Q: What is the target?

A: A helix-turn-helix protein from Sphingobacterium, possibly just one domain of it.

Q: What site does the binder face, and what are the starting sequences?

A: The site combines a loop rich in proline and valine with helices bearing tyrosines and glutamates. The binder is a nanobody, initially without a reliable pose. Both chains are numbered sequentially, without antibody numbering.

Target: MEENQSCRCLGQPSESKGCQHHCWFVFLESLKKEILDCKTEIKDLICRKIPDPPVVLVNSKEVCEYAAIAPKTLYRCEKKNMISYHSRTSKGKLYRYEDMVKLKKIYHNLPD

Starting binder: EVQLVESGGGLVQAGGSLRLSCVASGINLERRLIAWYRQPPGNERDWVATIDRFRIQYADSVKGRFTVSRDNAKNTLYLQMNSLEPEDTATYYCWDYDDNIWGQGTLVTVSS

Modelled complex:
């Protein structure tokens, strides 16, 4: 908890180190952190002015076709955490398009 | 090296039609997720349509009026815009998801 209690130290340095100088130091460090947090949030907001790409979902068959892998290979990649499905419907697993693209690059660029 | 160049924009009356082109170099459009976005004057870019190897998707606001097609021999993406309305006035961009590349845009103005 940041110090909100008043200290009785005068504007001059005090012999008590738990006094007003400590309170100002804690306040200034908290303020510095808040300014840095705001700076980060402002950077994030500026970056978000560029529209996010739409979420595109593909099924297991499409992943296999795109990456040129067999269904059993996709299963192995999932067990190795090389890809994870985005959601599961009654018709099967759905994957994000970007994860499919990454899987193809990983699978074909790996030293095997 | 990777470039997307939009063309075909212009002035058209409400109810009219235009066909936009996006010519790609340095990539093979057939193997990419490509999207059409538009930026109305004074507003942020909005998603219009996406094409990948498996399917084409449209924003609700353009369904039934806009059609995306691809000519793989010319490495060109088209946006056929029919039944244009003044609210369709915008600069239209094509966008390559995989490399995060935008074209320069082509302006479409729909007059009432």
């Amino acid at each position: 908890m940041e110090e909100n209690q008043s200290c009785r130290c005068l504007g001059q340095p005090s012999e008590s180190k738990g006094c007003q100088h400590h309170c100002w130091f804690v306040f200034l460090e908290s303020l510095k952190k808040e300014i840095l947090d705001c700076k980060t949030e402002i950077k994030d907001l500026i970056c978000r002015k560029i529209p996010d790409p739409p979420v595109v979902l593909v099924n297991s068959k499409e992943v296999c076709e795109y990456a040129a892998i067999a269904p059993k290979t996709l299963y192995r990649c999932e067990k190795k955490n090389m890809i994870s499905y985005h959601s599961r419907t009654s018709k099967g697993k759905l994957y994000r398009y970007e994860d499919m693209v990454k899987l193809k690059k990983i699978y074909h660029n790996l030293p095997d | 090296e990777v470039q997307l160049v939009e063309s075909g924009g212009g002035l058209v009356q409400a109810g009219g039609s235009l066909r936009l082109s996006c010519v790609a170099s340095g990539i093979n459009l057939e193997r990419r997720l490509i999207a059409w976005y538009r930026q109305p004057p004074g507003n942020e870019r909005d998603w219009v349509a996406t094409i990948d190897r498996f399917r084409i998707q449209y924003a609700d606001s353009v369904k039934g009026r806009f059609t995306v097609s691809r000519d793989n021999a010319k490495n060109t993406l088209y946006l056929q815009m029919n039944s244009l309305e003044p609210e369709d006035t915008a600069t239209y961009y094509c966008w390559d998801y995989d490399d995060n590349i935008w074209g320069q845009g082509t302006l479409v103005t729909v007059s009432s």

Every structure and effect here comes from comparing computed models, and none is measured.

Q: Are the binder swaps F54Y in CDR2 and Y97D in CDR3 favourable or unfavourable?

A: Unfavourable, by prediction. They add a hydroxyl to one ring and trade another for an acid. Neither design docks reliably, so contacts cannot explain the decline.

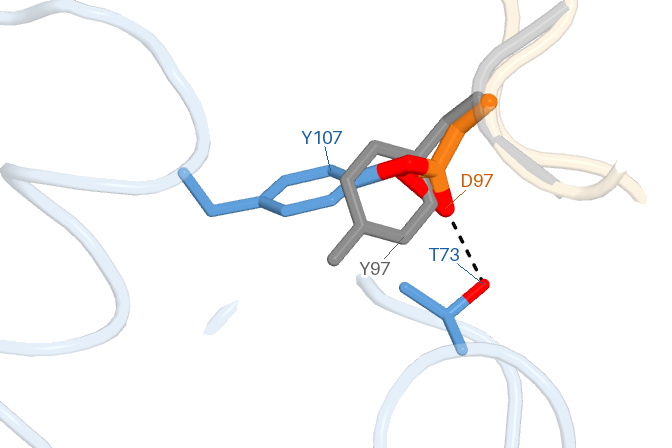
Y97D near target T73 and Y107, with the old binder overlaid on the new pose; old side chains are gray, new ones orange and target residues blue. Dashes in these pictures mark polar contacts in a single prediction; the text goes by what most predictions agree on, which may be fewer bonds.

Q: Is binding lost with R31T in CDR1 plus Y97D?

A: Yes, predicted binding declines. Both swaps make the binder more negative, but without a settled pose any link to charge is a guess.

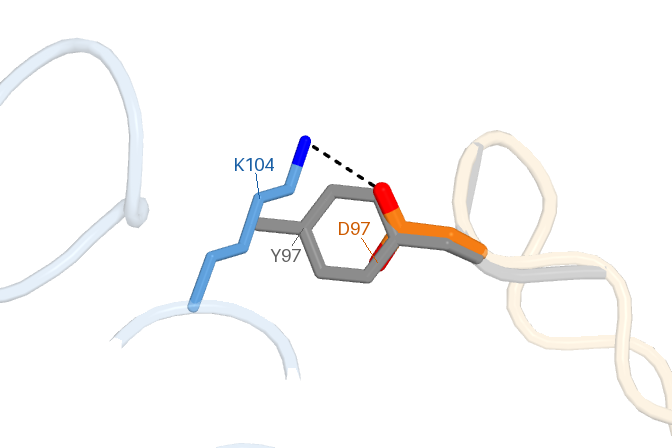
Y97D near target K104, with the old binder overlaid on the new pose.

Q: Would you expect D52K in CDR2 and Y97K to destabilise the complex?

A: Yes, it is likely destabilised. Adding positive charge brings no dependable pose either, so the starting design remains the running best.

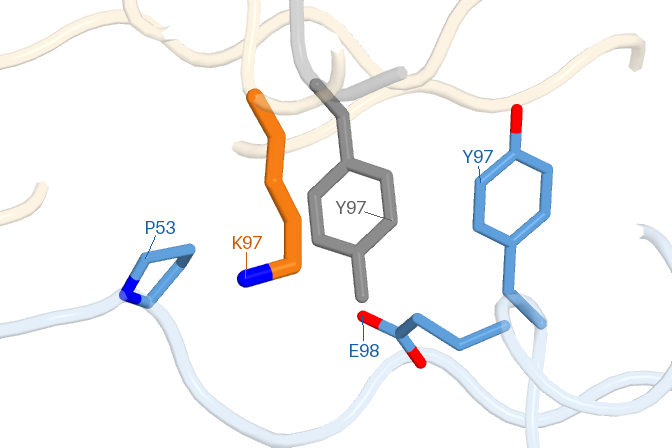
Y97K near target P53, Y97 and E98.

Q: Are F54W and Y97H bad news for binding?

A: No, the prediction is good news, and a defined pose emerges. W54 rests against target V58, E62, Y66 and M100 and hydrogen-bonds to target E65, while H97 meets target Y97 and E98. Tryptophan offers a broader ring than phenylalanine and an NH donor, which plausibly suits this partly greasy, partly acidic patch. The swaps share the credit and both carry forward.

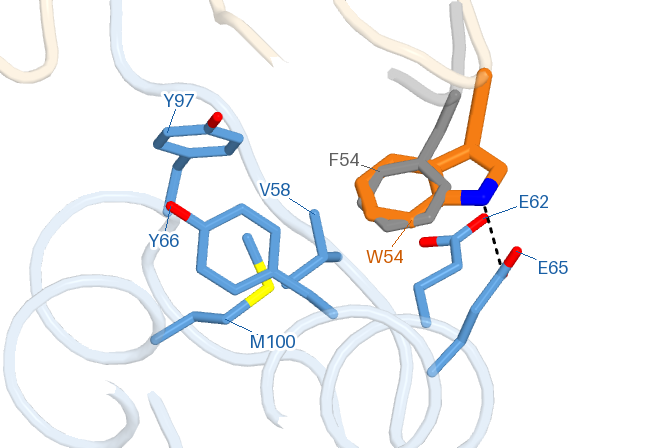
F54W among target V58, E62, E65, Y66, Y97 and M100.

Q: After R55Y in CDR2 and W95Y in CDR3, does the binder bind more or less avidly?

A: Far less avidly, the model suggests. R55 has a salt bridge with target E62 and a hydrogen bond to the target L57 backbone, and W95 lies against target P53. Tyrosine lacks the charge of one and the breadth of the other, and no reliable pose remains.

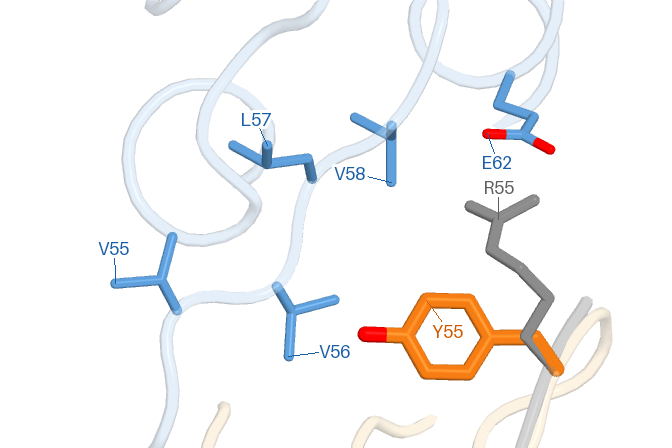
R55Y near target V55, V56, L57, V58 and E62, with the variant overlaid on the earlier pose.

Q: Is the variant with T50V and D52P in CDR2, plus H97F and D98Y in CDR3, worse than the running best?

A: Yes, it is predicted to be much worse, and its placement becomes uncertain. T50 and D52 only graze the target, whereas H97 contacts target Y97 and E98, and D98 hydrogen-bonds to target Y66. Proline may distort CDR2, or the larger rings may fit poorly.

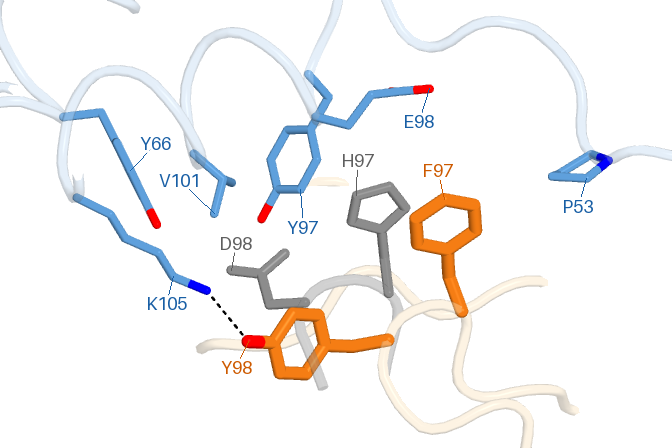
H97F and D98Y near target P53, Y66, Y97, E98, V101 and K105.

Q: Are R31L and L33S in CDR1 favourable or unfavourable?

A: Neither; the prediction looks neutral. Binder position 31 skims target Y66 and Y97 either way. S33 gives up leucine's packing on target V56 but keeps the backbone hydrogen bond to target Y97. Contacts elsewhere come and go, perhaps balancing out. Neither swap is kept.

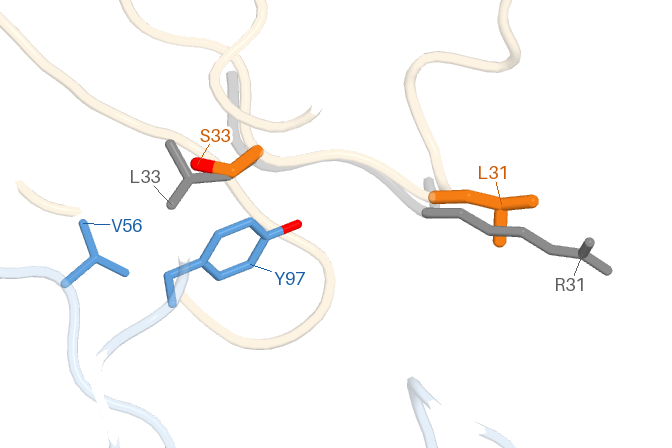
L33S and R31L with target V56 and Y97.

Q: Is binding lost with T50L and Q57L in CDR2?

A: Yes, modelled binding declines. L50 presses on target P54 and V56, where threonine only brushes V56, and binder position 57 stays peripheral. The contacts don't explain the loss, but more hydrophobic contact is evidently no guarantee of improvement.

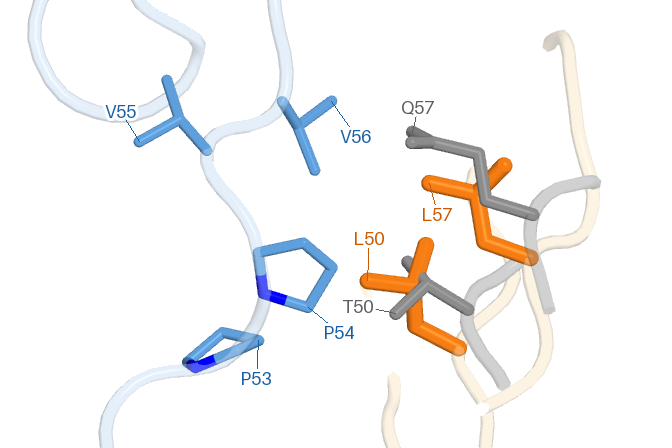
T50L and Q57L beside target P53, P54, V55 and V56.

Q: Would you expect R31L, R55N, W95M and D98H to destabilise the complex?

A: Yes, likely severely, leaving no trustworthy pose. Asparagine cannot reproduce R55's salt bridge with target E62, and methionine offers target P53 no ring. Those are plausible causes, though D98H also alters a hydrogen-bond partner of target Y66.

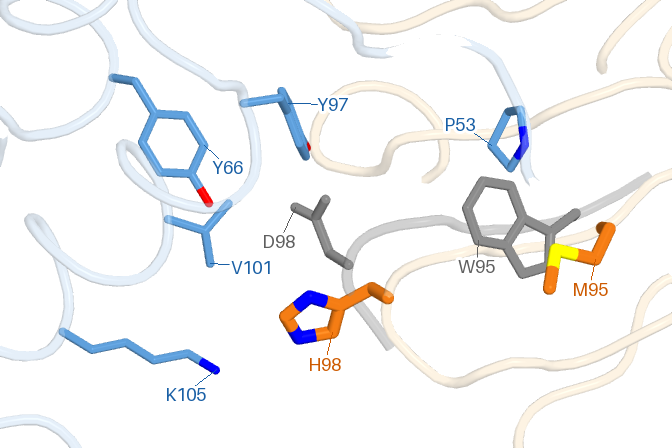
D98H and W95M near target P53, Y66, Y97, V101 and K105.

Q: Are R32N in CDR1 and D98N bad news?

A: No, they are predicted good news, and both carry forward. Binder position 32 stays at the fringe. Where D98 hydrogen-bonds to target Y66, N98 bonds to and packs against target Y97. A neutral amide may sit better near target E98. The backbone of binder R31 also gains a bond to target Y97, and framework R45 meets target I50.

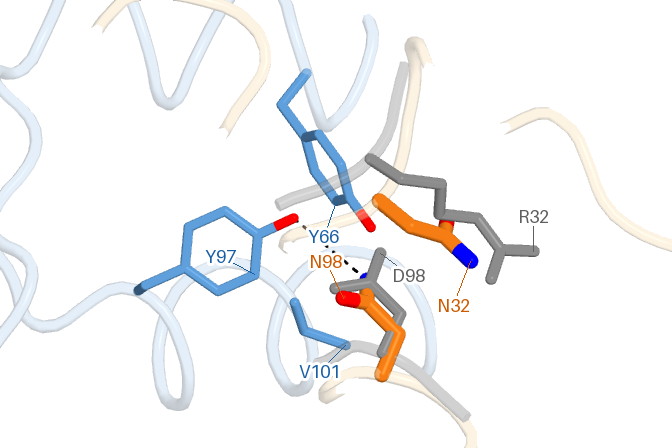
D98N and R32N with target Y66, Y97 and V101.

Q: After N28T in CDR1 and H97Q, is binding more or less avid?

A: Apparently neither; predicted binding is unchanged. Binder position 28 makes no lasting contact. Q97 loses histidine's hydrogen bond and packing with target E98, suggesting these are dispensable. The running best stands.

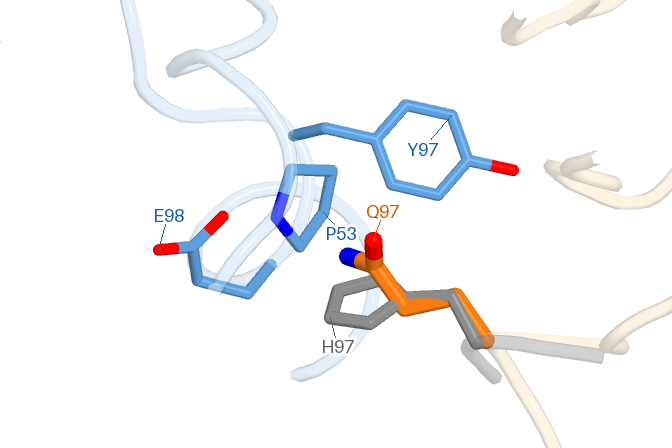
H97Q near target P53, Y97 and E98.

Q: Is the variant with I34M in CDR1, D52T and Q57M in CDR2, and H97Q worse than the running best?

A: No, it is predicted to be better, and all four are kept. T52 packs against target Y97, which aspartate hardly reaches, and an uncharged side chain may suit that ring. M34 makes no steady contact, while M57 and Q97 touch only lightly. Binder Y37 loses a hydrogen bond to the target P51 backbone. No single swap can claim the gain.

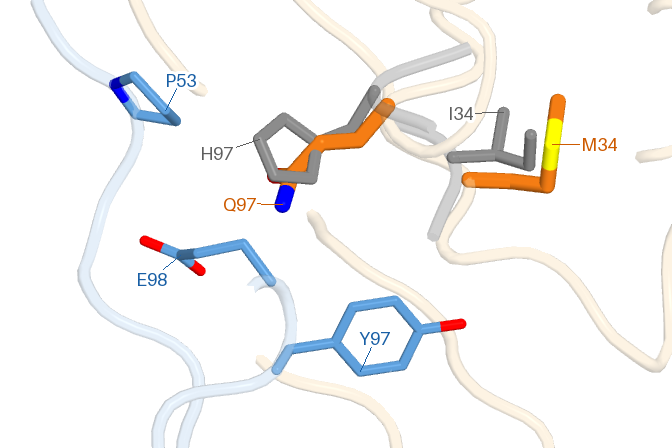
H97Q and I34M with target P53, Y97 and E98.

Q: Are E30R in CDR1 and R53M in CDR2 favourable or unfavourable?

A: Neither; they look neutral in the model and are left behind. Binder position 30 stays clear of the target. M53 gives up arginine's salt bridge with target E65 and merely brushes target E65 and Y66. Binder T52's packing also slips.

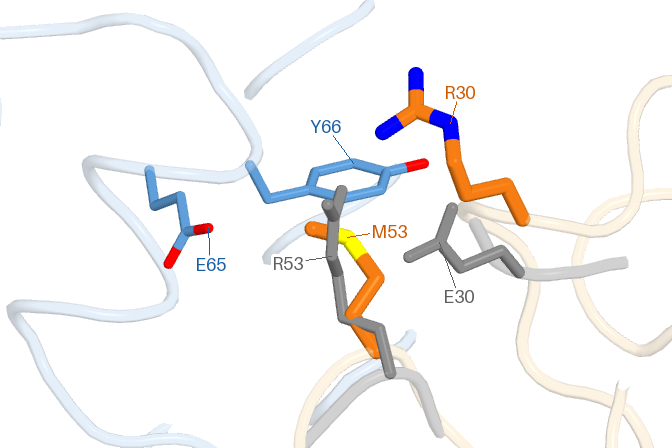
R53M and E30R with target E65 and Y66.

Q: Is binding lost with L33M, T50N, W54F and W95Y?

A: Yes, predicted binding falls sharply, and the pose is no longer credible. Phenylalanine cannot make W54's hydrogen bond to target E65, and both tryptophans give way to smaller rings. That may be the cause, though L33's packing on target V56 and Y97 is also at stake.

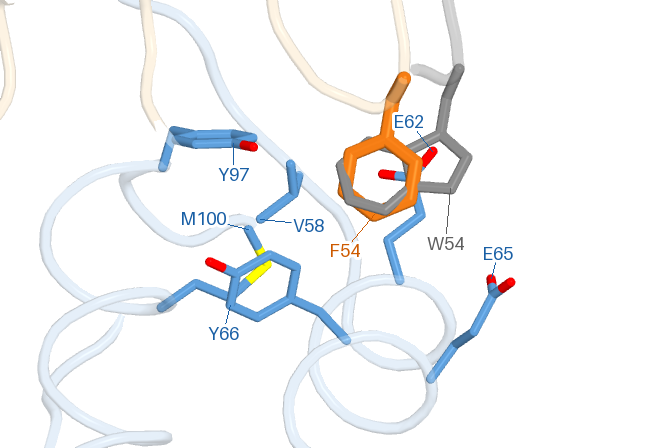
W54F among target V58, E62, E65, Y66, Y97 and M100.

Q: Would you expect L33N and M57W to destabilise the complex?

A: Yes, likely greatly, with no dependable docking. L33 lies against target V56 and Y97, while M57 skims target V55 and V56. Since serine is tolerated at binder position 33, losing leucine is an incomplete explanation. Asparagine may fit badly, or tryptophan may crowd the target loop.

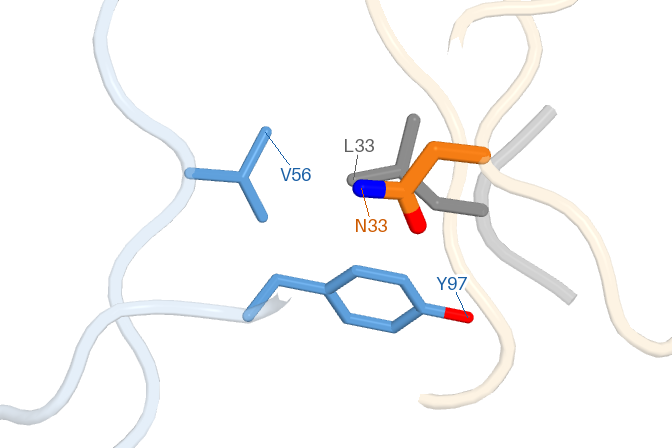
L33N beside target V56 and Y97.

Q: Are R53M and the CDR3 swap D99N bad news?

A: No, the prediction is neither good nor bad, and neither is kept. Binder position 99 has no stable contact. The salt bridge with target E65 again disappears without evident cost, as does packing by binder R45 and T52.

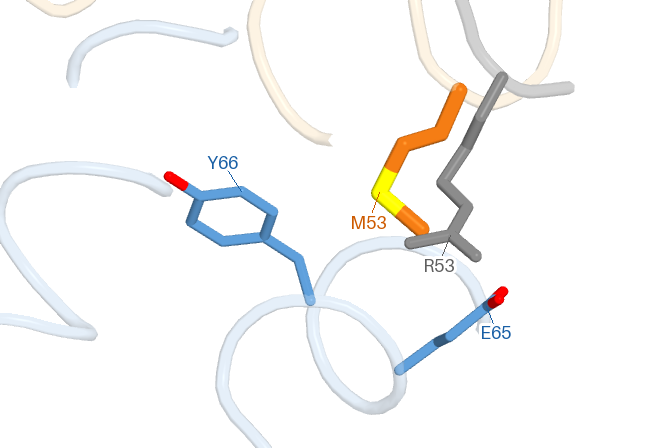
R53M beside target E65 and Y66.

Q: After N32Y, L33F, R53L and Q97I, is binding more or less avid?

A: Far less avid, as modelled, with no convincing pose. N32 and Q97 touch the target lightly, and R53's salt bridge appears expendable. That points tentatively to phenylalanine crowding L33's place by target V56 and Y97, though the other swaps could contribute.

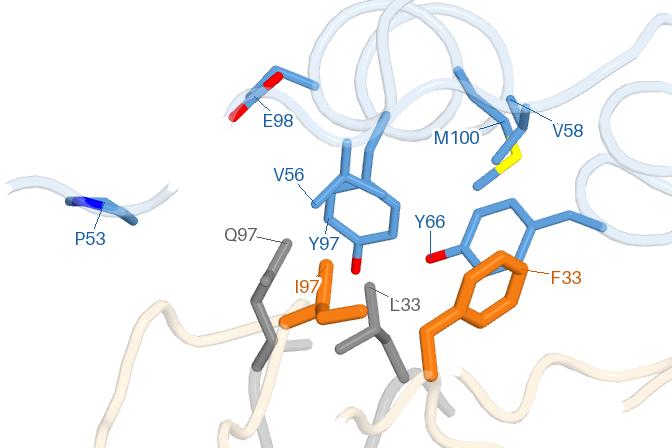
L33F and Q97I near target P53, V56, V58, Y66, Y97, E98 and M100.

Q: Is the variant with R31E, L33W, W54T and N98F worse than the running best?

A: Yes, far worse by prediction, and it no longer docks reliably. Threonine cannot cover W54's patch, phenylalanine lacks N98's hydrogen bonds to target Y66 and Y97, and tryptophan may overfill L33's space. R31E removes a bond to the target Y66 backbone, and any relief of repulsion from target K104 fails to compensate.

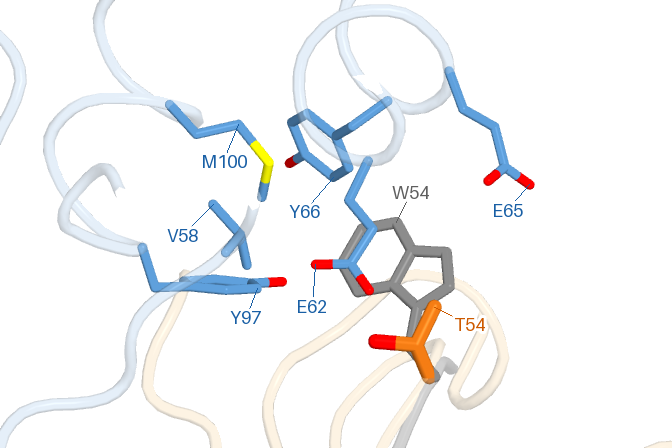
W54T among target V58, E62, E65, Y66, Y97 and M100, with the variant overlaid on the earlier pose.

Q: Which design is best overall?

A: The one carrying R32N, I34M, D52T, F54W, Q57M, Y97Q and D98N. It is predicted to bind far better than the start, with moderate confidence in its interface.

Final binder: EVQLVESGGGLVQAGGSLRLSCVASGINLERNLMAWYRQPPGNERDWVATITRWRIMYADSVKGRFTVSRDNAKNTLYLQMNSLEPEDTATYYCWDQNDNIWGQGTLVTVSS

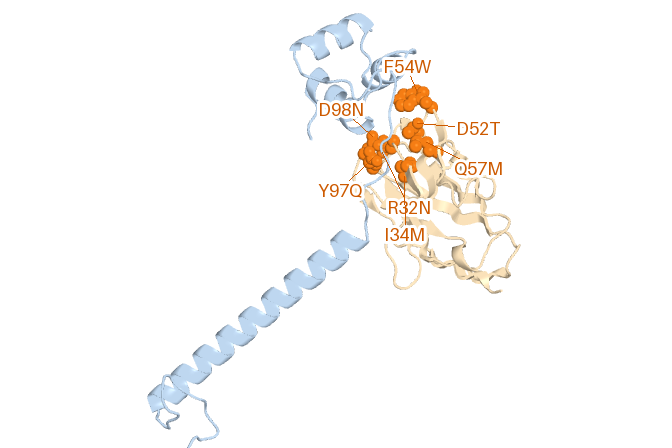
The final complex, with the target pale blue, the binder pale orange and side chains that differ from the start as orange spheres.

Q: What does this target want from a binder?

A: The predictions favour a broad ring with a hydrogen-bond donor, W54, against target V58, E62, E65, Y66 and M100. Beside it, positively charged R55 pairs with target E62. The target's proline-rich loop takes tryptophans: W95 on P53, and framework W47 and W102 on P54 and I50. Around target Y97, modest uncharged side chains are favoured, namely L33, T52 and N98, with backbone hydrogen bonds from binder positions 31 and 33.

Binder R53's salt bridge looks optional, and positions 28, 30 and 99 appear tolerant. The predictions discourage replacing W54, R55 or W95, putting bulky rings at binder positions 33 or 98, and pairing leucines at 50 and 57. All of this rests on swaps made in combination, so each position's role remains an inference.